Scientist: The target is a bacterial four helix bundle protein: MATWTRFEELDAWKKARELNKRVYRLTRQPPMSKDYGLCDQMRRSSLSVMCNIAEGFERGSRNEFIQFLGYAKGSAGEVRAQLVAAIDAPYIDEATFEEMTALAVQVGQVIAGLIRYLQRSGIRGPRHQTFADAE
The starting binder is a nanobody: QWQLVESGGGLVQAGGSLRLSCTASGFTFSSYFMGWYRQTAGNEREWVAFITSRGAAIYADSVKGRFTISRDNAKNTVYLQMNSLKPEDTAVYYCATFNYRSPSSGGYWGQGTPVTVSS

Colleague: Every structure and outcome here comes from prediction rather than measurement.

Scientist: The binder's Tyr100 touches target Asn52, Phe68 and Tyr71, and its Pro103 touches target Arg44, Ser48 and Glu78. What's the verdict on Y100W/P103H?

Colleague: Unfavourable, with much weaker predicted binding. No reliable bound structure emerges, and the pair can't tell us which change is responsible.

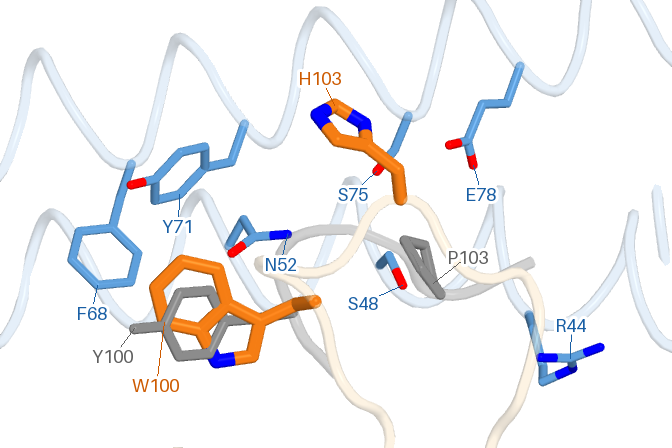
Y100W/P103H near target Arg44, Asn52, Phe68 and Tyr71, with old side chains gray, new ones orange and target residues blue. Throughout, dashed lines are the polar contacts of just the one model drawn; the description keeps to bonds found in a majority of the models.

Scientist: Binder Ile58, in CDR2, rests against target Phe7, Trp13, Met50 and Cys51. After I58F, does it bind more or less avidly?

Colleague: Far less avidly, the prediction suggests, with no dependable placement. In this parent, the rigid ring may be hard to fit into that hydrophobic patch.

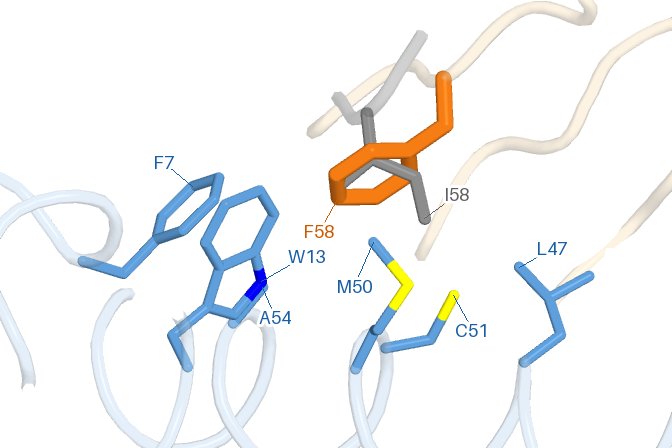
I58F near target Phe7, Trp13, Met50 and Cys51.

Scientist: Is I58F/P103H, replacing that same isoleucine and proline together, likely to make the binder stickier?

Colleague: No, it's predicted to be much less sticky. Its placement is again uncertain, and I58F alone could account for that.

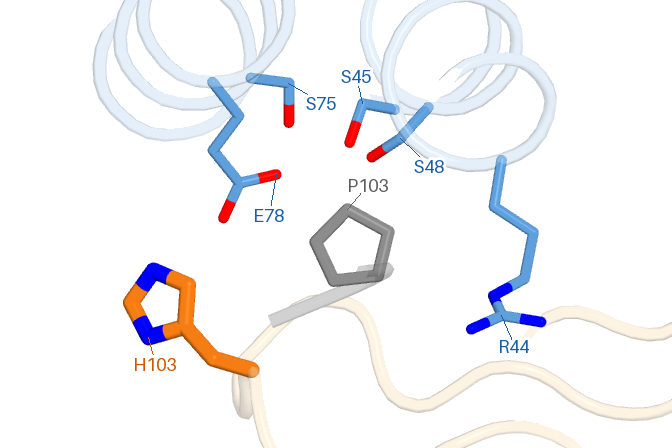
P103H from I58F/P103H, overlaid on the parent's pose near target Arg44, Ser48 and Glu78.

Scientist: Binder Gly107, in CDR3, only grazes target Arg44. Would you call G107D a stronger or weaker binder?

Colleague: Weaker, as modelled. The aspartate forms a salt bridge with Arg44, but binder Glu46 loses its bridge to target Arg28, and binder Phe33 leaves target Asn52. The local gain may come at the expense of fit elsewhere.

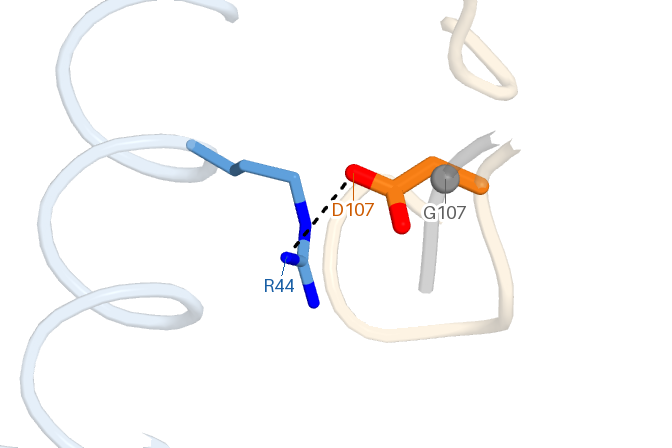
G107D beside target Arg44.

Scientist: Binder Ala56, in CDR2, sits against target Phe7, Ala54 and Glu58. What's the verdict on A56Y?

Colleague: Unfavourable: predicted binding falls sharply, and no credible complex forms. Tyrosine probably needs more room than the methyl group it replaces.

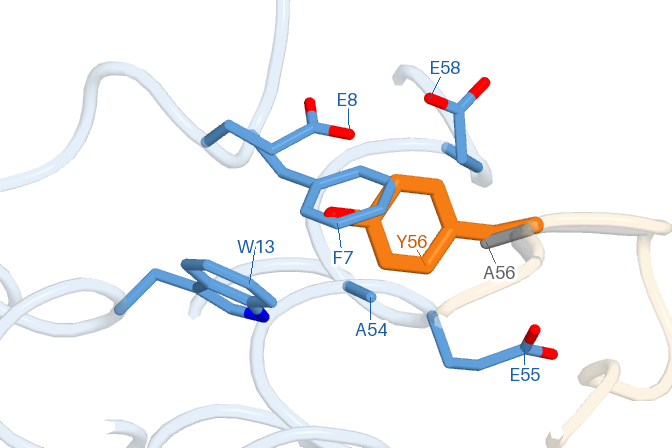
A56Y overlaid on the parent's pose near target Phe7, Ala54 and Glu58.

Scientist: Nearby, binder Ser53 hydrogen-bonds to target Glu55 and Arg59. After S53R, is binding more or less avid?

Colleague: Much less avid in the prediction, with no settled pose. Arginine may disrupt those close polar contacts while bringing positive charge near Arg59.

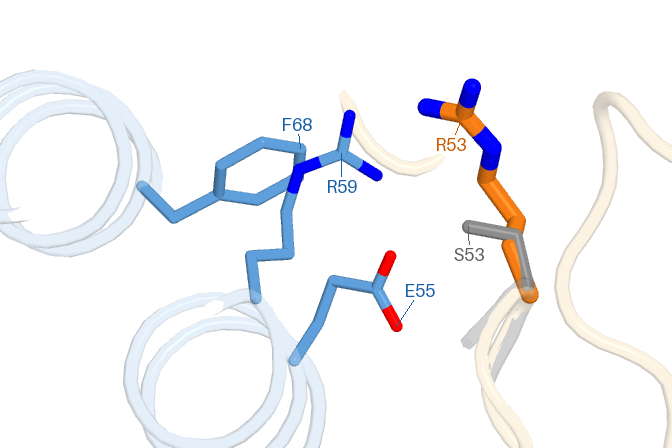
S53R near target Glu55, Arg59 and Phe68.

Scientist: In CDR3, binder Ser104 hydrogen-bonds to target Glu78 and, through its backbone, to target Gln41 and Arg44. Binder Gly107 brushes that arginine. Is S104D/G107W likely to be stickier?

Colleague: No, it's expected to be far less sticky, and its contacts are unresolved. Aspartate might repel Glu78, or tryptophan might crowd the loop, but their effects can't be separated.

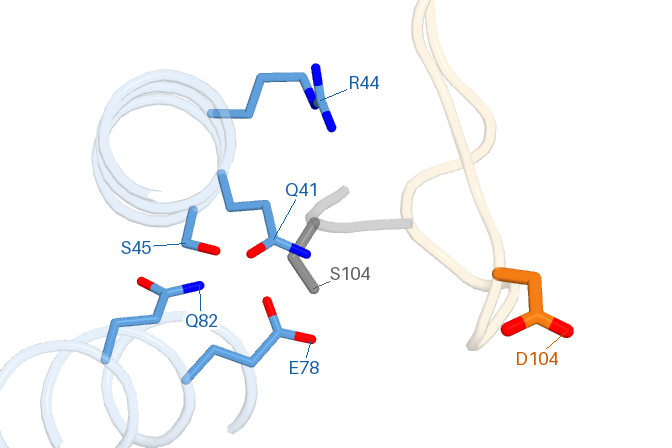
S104D from S104D/G107W, overlaid on the parent's pose near target Gln41, Arg44 and Glu78.

Scientist: Binder Pro103 lies against target Arg44, Ser48 and Glu78, with a backbone hydrogen bond to Arg44. Would P103H alone give a stronger or weaker binder?

Colleague: Weaker, by prediction. Histidine hydrogen-bonds to target Ser48, Ser75 and Glu78, but the Arg44 contact goes. Binder Ser104 also loses its bonds to target Gln41 and Glu78, as does binder Ser53 to target Arg59. Proline may hold CDR3 in a useful shape.

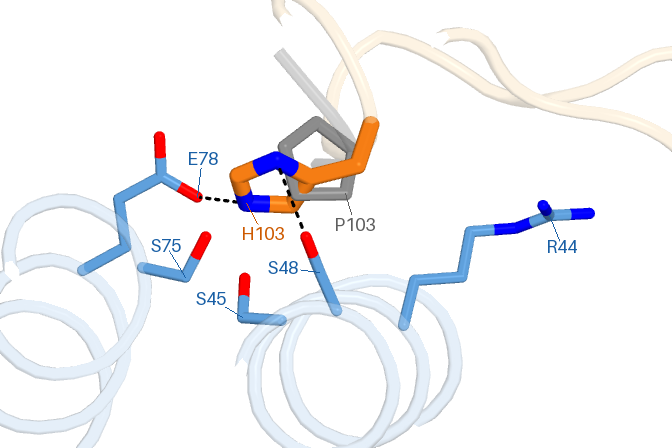
P103H near target Arg44, Ser48, Ser75 and Glu78.

Scientist: Back to binder Gly107 and its faint contact with target Arg44. What's the verdict on G107R?

Colleague: Unfavourable, with far weaker computed binding and no trustworthy pose. Added bulk, or repulsion from Arg44, could be responsible.

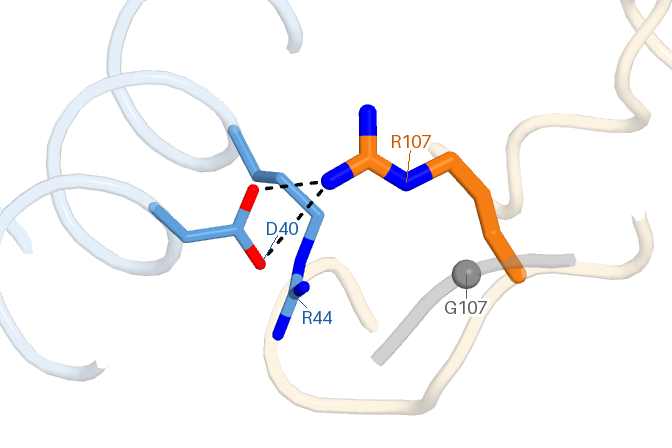
G107R near target Asp40 and Arg44.

Scientist: Binder Thr52, in CDR2, touches target Cys51 and hydrogen-bonds to target Glu55. After T52Y, does it bind more or less avidly?

Colleague: Far less avidly, according to the prediction. The binder has no convincing placement, perhaps because the ring is too large so close to the helix.

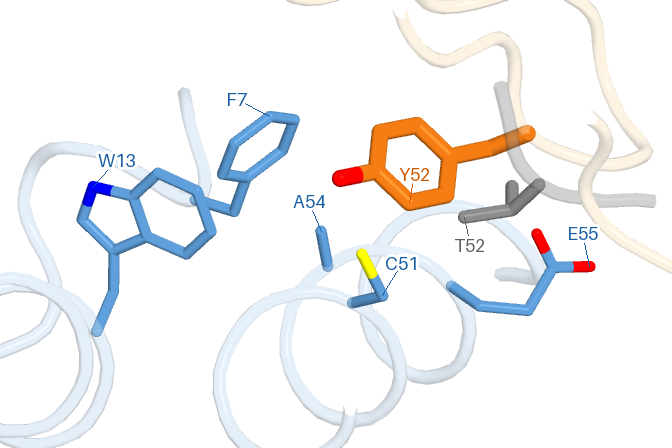
T52Y near target Cys51, Ala54 and Glu55.

Scientist: Binder Tyr100, in CDR3, leans on target Phe68 and Tyr71, and its backbone bonds to target Asn52. Is Y100L likely to make the binder stickier?

Colleague: Yes, it's predicted to be stickier, and it becomes the parent. Leucine trades the aromatic contacts for packing against target Cys51, Asn52 and Glu55. Its backbone keeps the Asn52 hydrogen bond and also reaches target Ser48. The smaller side chain may seat the loop better on this helix, although binder Phe33 and Thr52 lose some contacts.

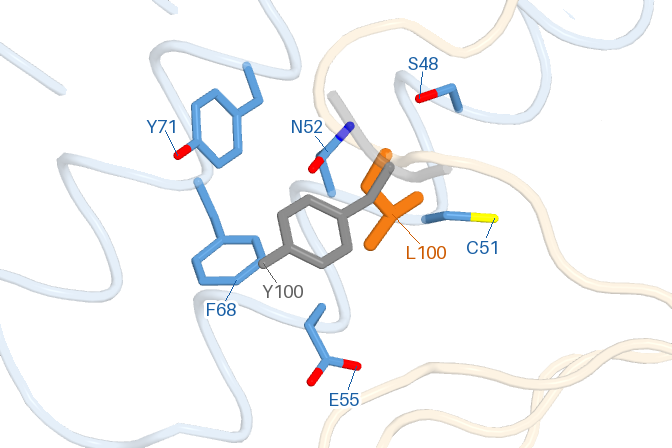
Y100L near target Ser48, Cys51, Asn52, Glu55, Phe68 and Tyr71.

Scientist: Binder Ser104 still hydrogen-bonds to target Gln41, Arg44 and Glu78. Would you call S104Y stronger or weaker?

Colleague: Much weaker, as modelled. Tyrosine rests against Gln41 and Glu78 without those bonds, and binder Leu100 loses its bond to target Ser48. The ring probably displaces the loop.

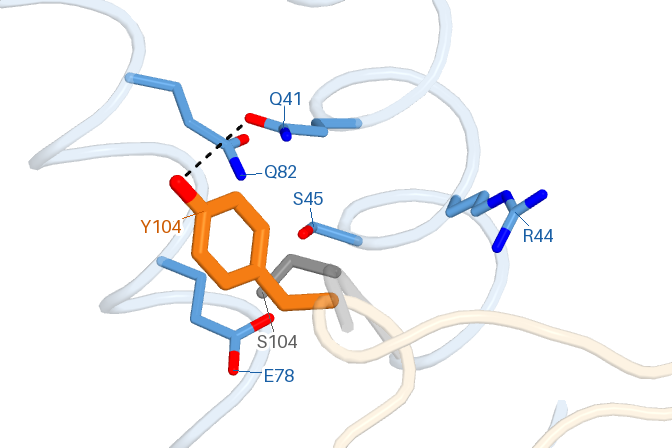
S104Y near target Gln41, Arg44 and Glu78.

Scientist: Binder Ser102, also in CDR3, has no lasting target contact. What's the verdict on S102G?

Colleague: Unfavourable, with weaker predicted binding. Glycine skims target Tyr71 and Ser75. Some packing appears elsewhere, but binder Phe98 and Leu100 lose contacts with target Ser48, and binder Tyr59 loses its bond to target Arg17. Glycine may make the loop too flexible.

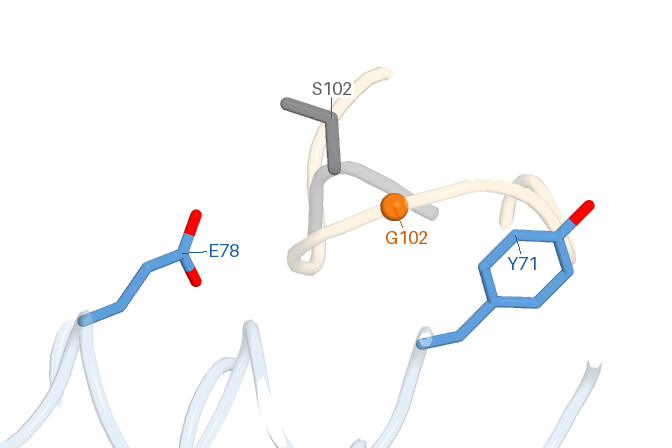
S102G near target Tyr71 and Glu78.

Scientist: In this parent, binder Thr52 sits against target Ala54 and Glu55. After T52V, is binding more or less avid?

Colleague: More avid, the prediction suggests, so this variant becomes the parent. Valine keeps those contacts and adds target Glu58. Threonine's hydrogen bond to Glu55 is already absent, so swapping its hydroxyl for a methyl plausibly improves packing at little cost.

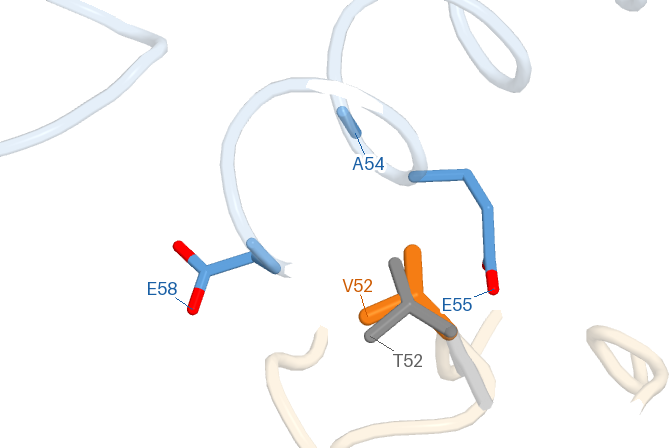
T52V near target Ala54, Glu55 and Glu58.

Scientist: Binder Phe33, in CDR1, now touches target Cys51, and binder Gly107 still grazes target Arg44. Is F33L/G107A likely to be stickier?

Colleague: Yes, it's computed to be stickier, and both changes carry forward. Their own contacts stay the same, while binder Ile58 regains target Cys51 and binder Glu46 leaves target Tyr24. That doesn't clearly explain the gain, and neither change can be credited alone.

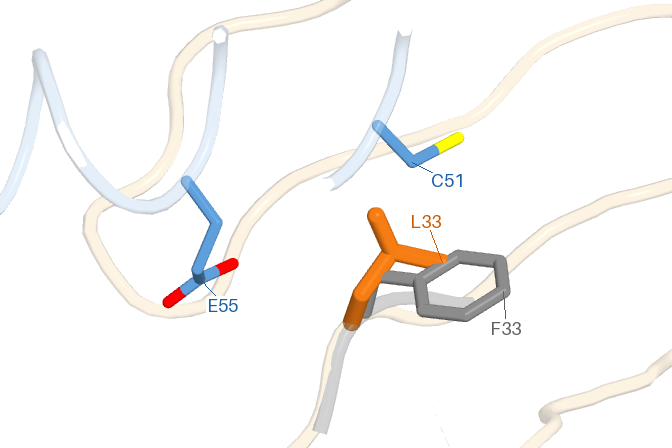
F33L near target Cys51 and Glu55.

Scientist: Binder Ile58 now touches target Phe7 and Cys51. Would I58F on this parent give a stronger or weaker binder?

Colleague: Stronger, by prediction, and it's kept. The ring nestles against target Phe7, Trp13, Met50 and Ala54, a hydrophobic patch suited to an aromatic group. The same change fares very badly in the starting binder, so the intervening changes may let the ring fit, though which of them matters is unclear.

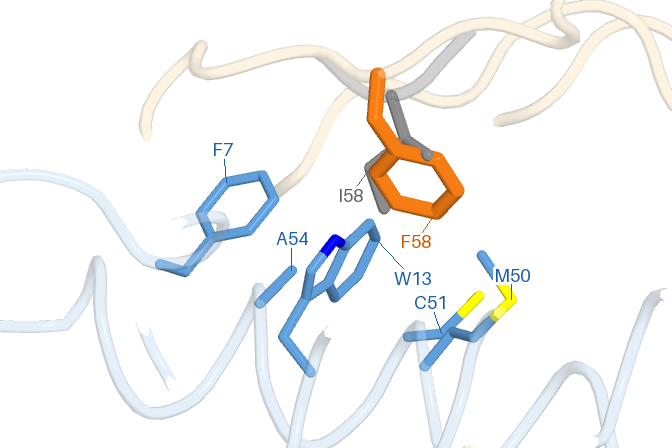
I58F near target Phe7, Trp13, Met50 and Ala54.

Scientist: Which design is best overall?

Colleague: F33L/T52V/I58F/Y100L/G107A, with a confidently modelled interface and far better predicted binding than the start: QWQLVESGGGLVQAGGSLRLSCTASGFTFSSYLMGWYRQTAGNEREWVAFIVSRGAAFYADSVKGRFTISRDNAKNTVYLQMNSLKPEDTAVYYCATFNLRSPSSGAYWGQGTPVTVSS

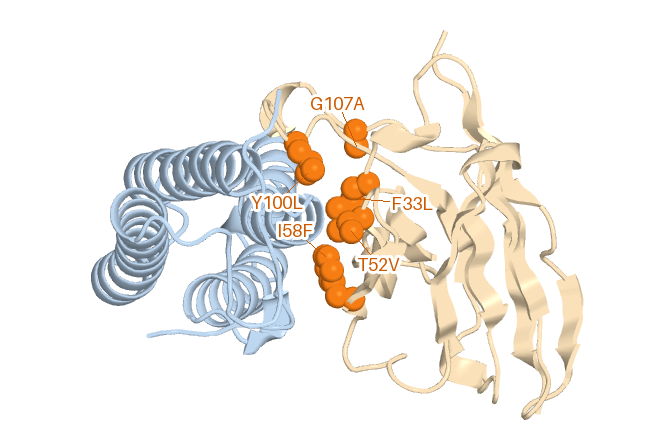
The final complex, with the target pale blue, the binder pale orange and side chains that differ from the start as orange spheres.

Scientist: What does this target want from a binder?

Colleague: The predictions favour closely fitted hydrophobic groups along its helices. Binder Leu100 covers target Cys51 and Asn52, compact binder Val52 meets target Ala54, and binder Phe58 reaches target Phe7 and Trp13 when the rest of the design allows. Binder Leu33, Trp47, Phe50 and Phe98 complete the packing around target Leu47 and Cys51.

Around that core, they favour keeping binder Ser53 and Ser104 small and polar, Ala56 and position 107 small, and Ser102 and Pro103 intact, probably for loop shape. Acidic binder residues Glu44, Glu46 and Asp61 pair with the target's basic Arg17, Lys21, Arg28 and Arg43, though no variant tests them. The predictions argue against bulky side chains at binder positions 52, 53, 56 and 104, against charge at 107, and against new polar contacts that cost existing ones.